# Designing a minibinder for the Kryptosalinivirus tail terminator

A protein surface that mixes acidic side chains, hydrophobic groups and exposed backbone poses a problem of balance: a partner must make up for the water it displaces from each. The tail terminator of Kryptosalinivirus presents such a site, spread over helices, strands and loops. Here an 84-residue, three-helix minibinder was mutated against it, one position at a time. All structures and effects on binding were computed rather than measured, and they may be mistaken.

Target sequence (possibly one domain of the protein): MWLEDDPKTLYPNTVAAAMMDLVRDNPEGFAVDFFEQDVIVDGNQILASERVQERPIALFHVESLDAQNVNPEYQKDRIRVRVRLANHNPRHMEQQQQEAIVLAQRVRSRLQGREITPANCSPGVVDVTTAVQEDLNEPQLAVYFFFAEVIVTHNTT

Starting binder: MSKRAKRVIKKIRKYLKELYKKWSSGKINKRQYNIGLLEFEGYVNVWYLQKMVENNGGKPSKEDKQIYEQFKKEFKKFLKKRKQ

Structure prediction before any mutation:
Amino acid sequence: MWLEDDPKTLYPNTVAAAMMDLVRDNPEGFAVDFFEQDVIVDGNQILASERVQERPIALFHVESLDAQNVNPEYQKDRIRVRVRLANHNPRHMEQQQQEAIVLAQRVRSRLQGREITPANCSPGVVDVTTAVQEDLNEPQLAVYFFFAEVIVTHNTT
Amino acid sequence: MSKRAKRVIKKIRKYLKELYKKWSSGKINKRQYNIGLLEFEGYVNVWYLQKMVENNGGKPSKEDKQIYEQFKKEFKKFLKKRKQ
């Protein structure tokens, strides 16, 4: 089924999911598809990629976890999520880049300063970095990303 | 290389090859291939972070680091195939 574990059960992904929930409640109505990590490693393809609309996609991937203050009962972690706005429009390449950066700024503004309470964690406040272009060496794919960071304490028992 | 590492690397290769075959055979388009690569990268990265947390207080085991380095090598190859 998976490499070894169901990705939805991994603690770092619960933090990313909490951030995604802040953006899904979208009163500004910007059109962004969110993918869910339903990765199947038994020869089937990524299901989210097969359902993708003709719209930009917001991808929330945990980049790093830096443990601070460890004791037997809980751990304080700084978790960094890479938030990518990916836009693929081979007919309007300049427009796809401008759309990707605009949507990255909108998603970024939805996250900055907001509180999340991931499962089994203390509340944490999201702090975001500047959105920058990511060059994936594919001219038909515009990707802008930023990091969304949070410090949370979770029960390790 | 351990049996576990070979098994996990085999799953990584199988996934990337199947994704590429779907694109090269026309079953998915280039957008779907590109997004599929990004989704899989995110999955493998989280798998690696979880293994680091489980092992040695956030340090990778030699075996898990070996798997991750092989993934990065394979992934770069499939990124380059987008230009064929």

## Trial 1: I12R

The mutation I12R, in binder helix 1, was predicted to weaken binding greatly. Ile12 had rested against the target's Leu3, and the variant could not be placed reliably on the target. A charged guanidinium group probably suited this hydrophobic contact poorly.

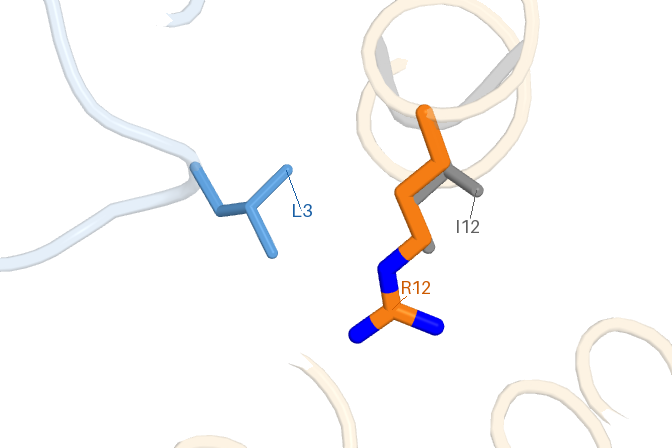
I12R overlaid on the earlier complex near target Leu3, with the old side chain gray, the new one orange and the target blue. Dashes in these pictures mark polar contacts in a single prediction; the description keeps to bonds found in a majority of the models.

## Trial 2: R31E

R31E, in helix 2, underperformed the starting design in silico by a wide margin. Arg31 had lain against the target's Val52, Glu54 and His88 and hydrogen-bonded to the backbone of Gln53 and Arg55. No dependable binding mode emerged with glutamate, which cannot donate such bonds and may have been repelled by Glu54.

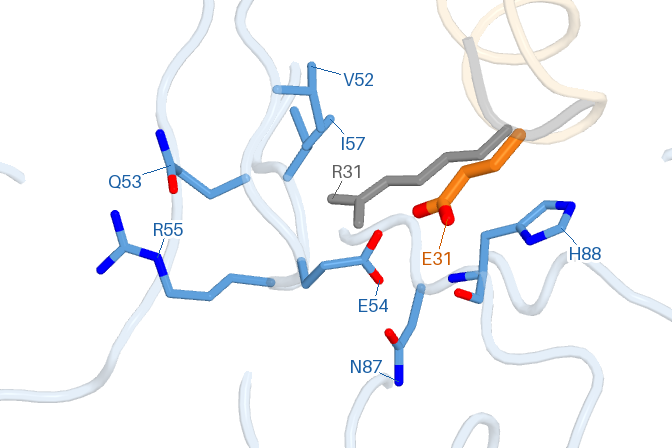
R31E overlaid on the earlier complex, with target Val52 to Arg55 and His88.

## Trial 3: I35Q

Predicted binding also fell sharply with I35Q, a turn further along helix 2. Ile35 had contacted the target's Ser49 and Ile57, whereas the variant gave no convincing complex. The likely cost was burying a polar amide where a branched hydrocarbon had fitted.

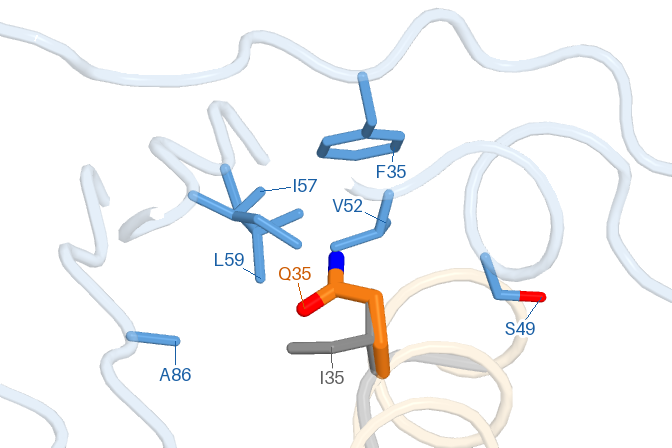
I35Q overlaid on the earlier complex, with target Ser49, Val52, Ile57 and Leu59.

## Trial 4: K65L

K65L, in helix 3, left predicted binding about the same. Neither lysine nor leucine engaged the target steadily, and the lost contact between binder Glu39 and target Phe35 carried no evident penalty. The starting design was retained.

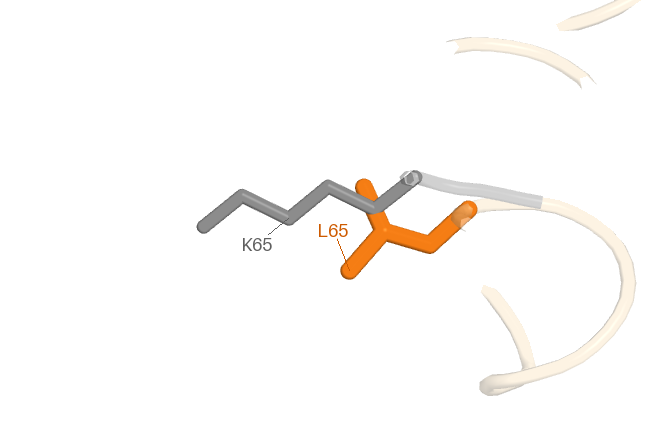
K65L, with no target residue close enough to draw.

## Trial 5: E18D

Shortening an acidic side chain in helix 1, E18D, made little difference in silico. Glu18 had only grazed the target's Gly43, so aspartate gave up little by falling out of reach. New contacts elsewhere, with target Met1 and Ile46, brought no net advantage.

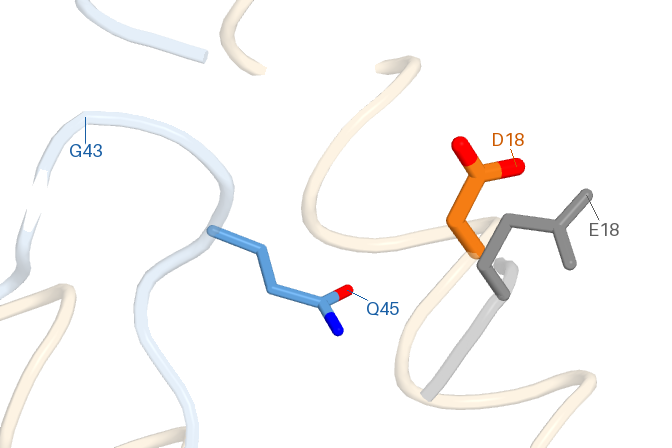
E18D beside target Gly43 and Gln45.

## Trial 6: V53A

V53A, late in helix 2, performed on a par with the starting design in silico and was not kept. Alanine lost valine's contact with the target's Leu65, which suggested that this hydrophobic pairing contributed little.

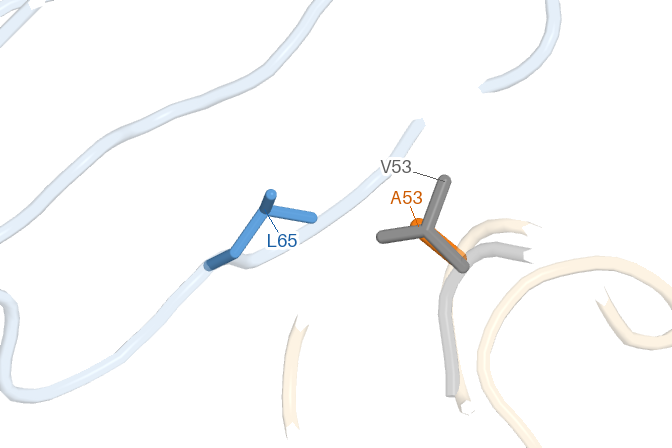
V53A beside target Leu65.

## Trial 7: R31L

R31L was predicted to strengthen binding greatly, and the variant became the best design so far. Leucine gave up arginine's hydrogen bonds to the target backbone but kept contact with Val52 and His88 and also fitted against Gln53, Glu138 and Leu141. Nearby, binder Asn34 gained a hydrogen bond to target Glu138, while binder Lys22 and Lys30 lost their salt bridges. This partly nonpolar pocket apparently preferred a side chain that sheds water easily.

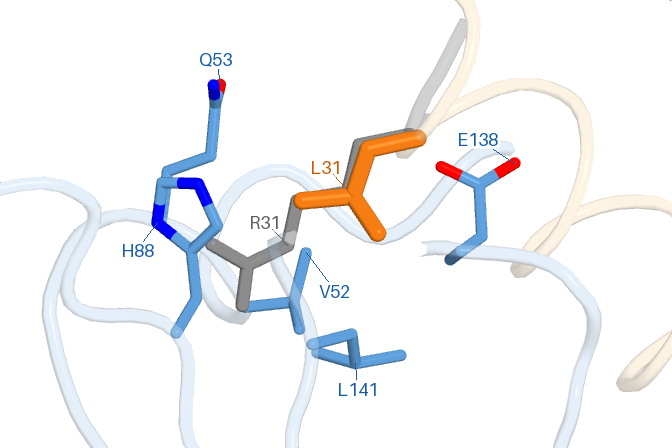
R31L among target Val52, Gln53, His88, Glu138 and Leu141, with the old binder overlaid on the new complex.

## Trial 8: Q50D

Added to the Leu31 design, Q50D in helix 2 underperformed in silico. Gln50 had touched the target's Leu10 and Pro12 and hydrogen-bonded to the backbone of Tyr11. The shorter aspartate kept only the Leu10 contact and brought its charge near target Asp5, so lost bonding and repulsion were both plausible causes.

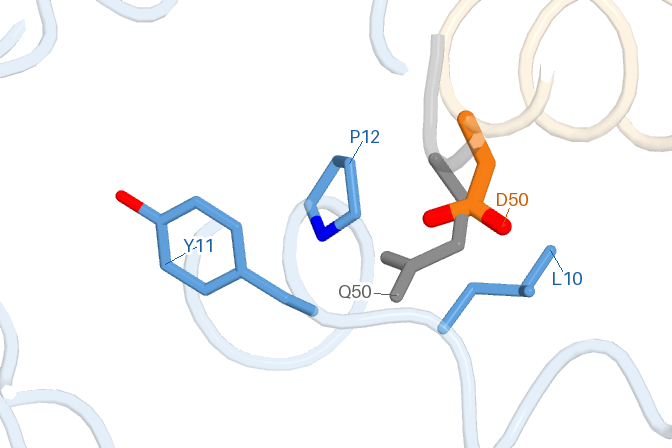
Q50D beside target Leu10, Tyr11 and Pro12.

## Trial 9: N34D

N34D, also in helix 2, was predicted to weaken binding. The amide of Asn34 had hydrogen-bonded to the target's Glu138. Aspartate, similar in shape, replaced that donor with a negative charge facing another. A restored salt bridge from binder Lys30 to Glu138 seemed insufficient compensation.

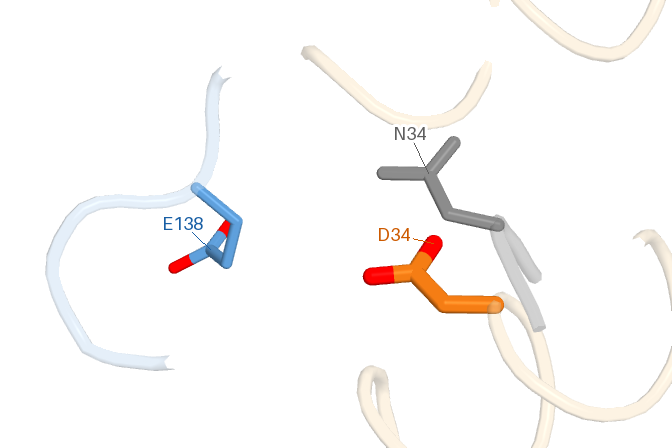
N34D beside target Glu138.

## Trial 10: R4T

With R4T, early in helix 1, the binder outperformed the Leu31 design in silico, and the mutation was carried forward. Arg4 had formed a salt bridge with the target's Glu4, whereas threonine had no persistent partner in this model. Binder Val8 shifted from target Leu3 and Glu4 to Trp2, and binder Asn45 gained a hydrogen bond to the backbone of target Val62. Such resettling may have helped, but the contacts offered no clear explanation.

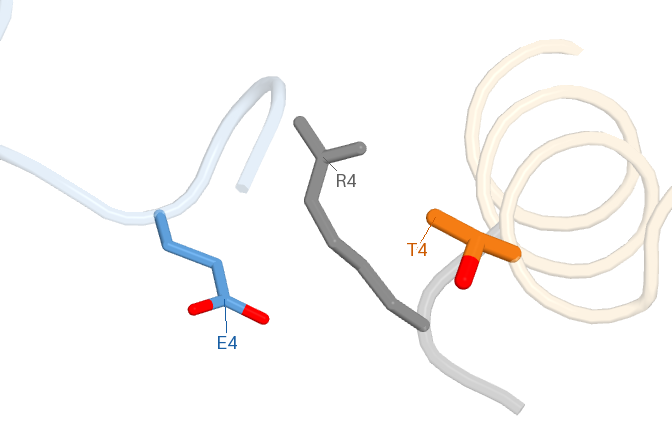
R4T beside target Glu4.

## Trial 11: K30F

K30F, at the start of helix 2, had no appreciable effect on predicted binding and was dropped. Lysine had brushed the target's Asn137 and Glu138. Phenylalanine lay more firmly against Glu138, but an acidic side chain presumably offered the ring little hydrophobic reward.

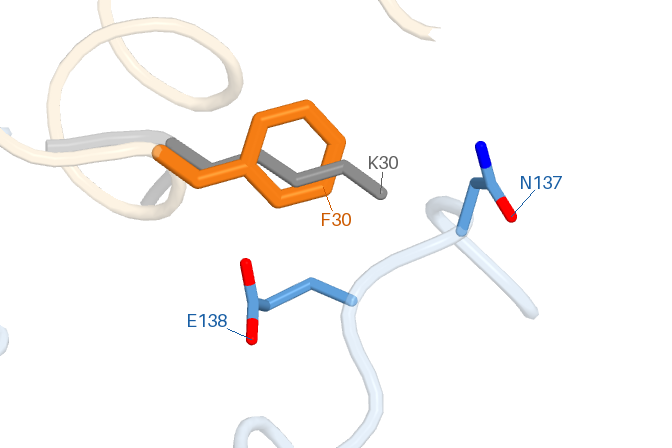
K30F beside target Asn137 and Glu138.

## Trial 12: L31F

L31F was predicted to strengthen binding, giving a new best design so far with Thr4 and Phe31. The ring retained leucine's contacts with target Val52, Gln53, His88 and Leu141 and extended to Glu54 and Asn87, probably filling the pocket more completely. Around it, binder Lys22 and Lys30 regained salt bridges to target Glu50 and Glu138, respectively.

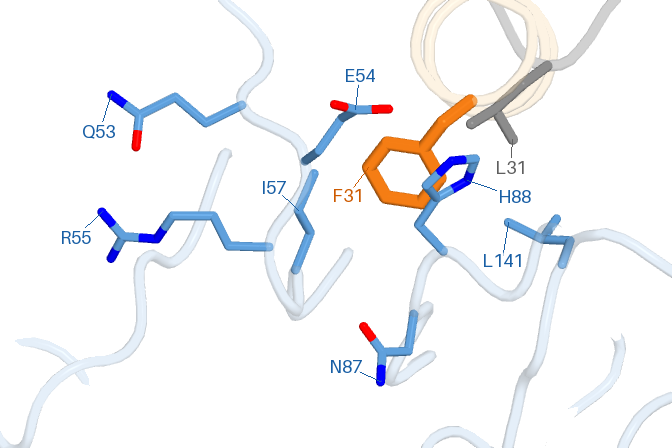
L31F among target Gln53, Glu54, Asn87, His88 and Leu141.

## Trial 13: V46A

Against the Phe31 design, V46A in helix 2 underperformed in silico. Val46 had nestled against the target's Pro12 and Asn13, which alanine scarcely reached. Binder Tyr43 and Arg82 also lost hydrogen bonds to the target backbone, suggesting that valine's bulk helped seat the wider interface.

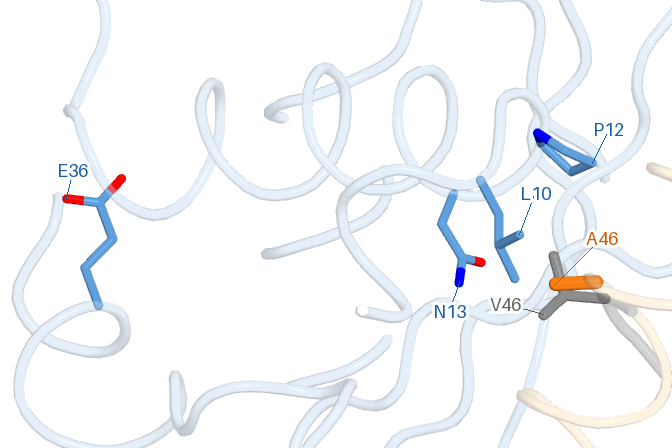
V46A beside target Leu10, Pro12 and Asn13.

## Trial 14: Y48Q

Predicted binding was essentially unchanged by Y48Q in helix 2. Tyr48 had leaned on the target's Trp2, and glutamine made only glancing contact with it. The aromatic pairing appeared dispensable, although tyrosine stayed in the design.

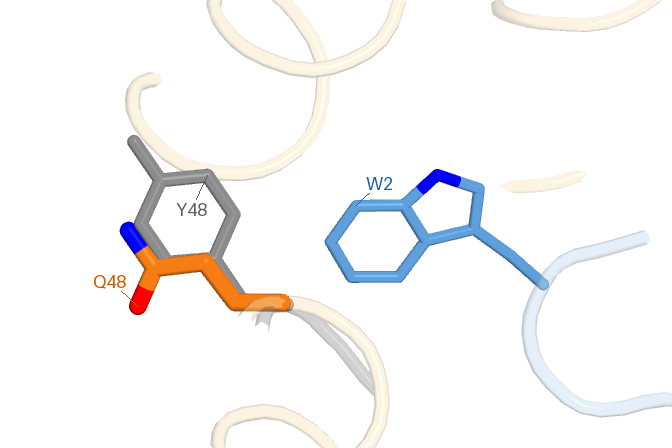
Y48Q beside target Trp2.

## Trial 15: M52Q

M52Q, a turn further on, roughly matched the best design so far in silico and was not adopted. Met52 had no lasting contact with the target, and glutamine merely skimmed its Leu65, as might be expected of a position at the margin of the interface.

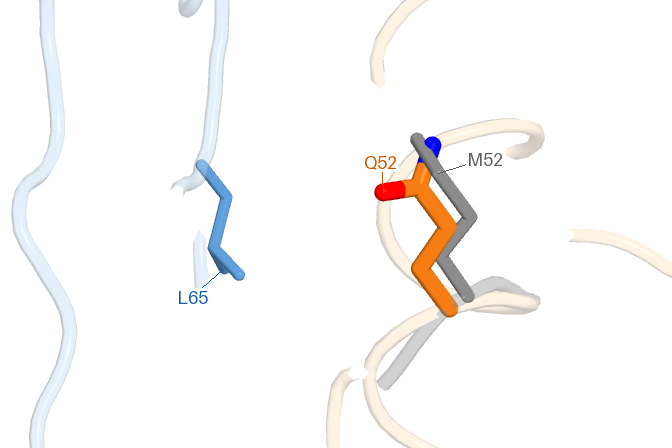
M52Q beside target Leu65.

## Trial 16: R82K

R82K, near the end of helix 3, was predicted to weaken binding. Arg82 had hydrogen-bonded to the backbone of target Leu136 and Asn137 and lain against Glu138, while lysine held no stable contact. Since the charge was preserved, arginine's reach and its planar array of donors were probably what mattered.

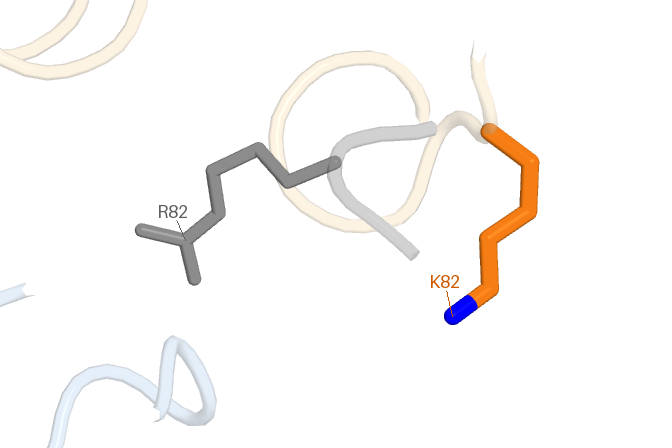
R82K, with the old binder overlaid on the new complex and no target residue close enough to draw.

## Trial 17: F31R

Restoring the original residue through F31R made the design underperform severely in silico. Arginine recovered its hydrogen bonds to the backbone of target Gln53 and Arg55 but lost the ring's contacts with Asn87 and Leu141. Consistent with trial 7, those bonds seemed not to repay the cost of burying a charge.

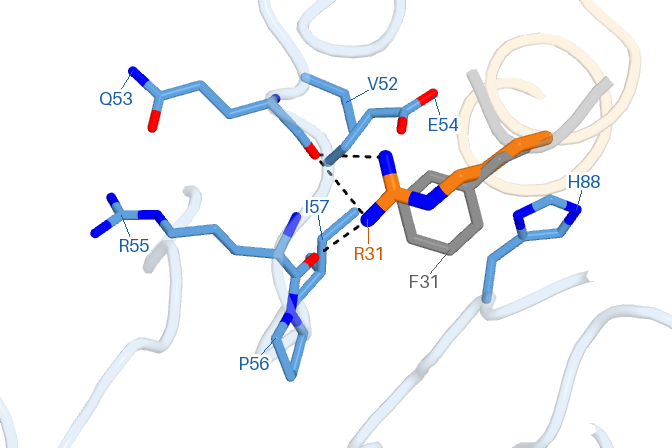
F31R among target Val52 to Ile57 and His88.

## The final design

The best design overall came from trial 12 and differed from the start by R4T and R31F. It far outperformed the starting binder in silico, and its interface was predicted with confidence.

Final binder: MSKTAKRVIKKIRKYLKELYKKWSSGKINKFQYNIGLLEFEGYVNVWYLQKMVENNGGKPSKEDKQIYEQFKKEFKKFLKKRKQ

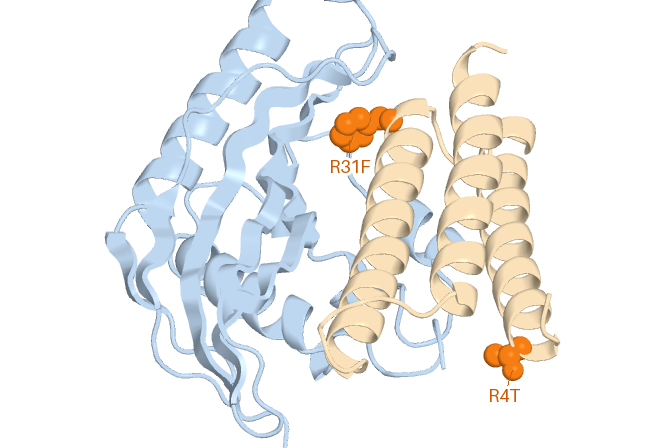
The final complex, with the target pale blue, the binder pale orange and the side chains of Thr4 and Phe31 as orange spheres.

## What this target wants from a binder

The predictions favored an interface carried mainly by helix 2. The clearest preference was for a large hydrophobic side chain at binder position 31, against target Val52, His88 and Leu141: phenylalanine surpassed leucine, while arginine and glutamate fared far worse. Branched nonpolar residues were also favored over the alternatives tried at binder positions 12, 35 and 46, facing target Leu3, Ile57 and Pro12, respectively.

Among polar groups, the models favored well-placed hydrogen-bond donors: binder Asn34 for target Glu138, Gln50 for the backbone of target Tyr11, and Arg82 for that of target Leu136 and Asn137. Threonine was preferred to arginine at binder position 4, for uncertain reasons, and the mutations tried at 18, 30, 48, 52, 53 and 65 mattered little.

The predictions argued against charge at binder positions 12 and 31, a polar amide at 35, less bulk at 46, lysine at 82, and carboxylates at 34 and 50, where they approached the target's own acidic residues.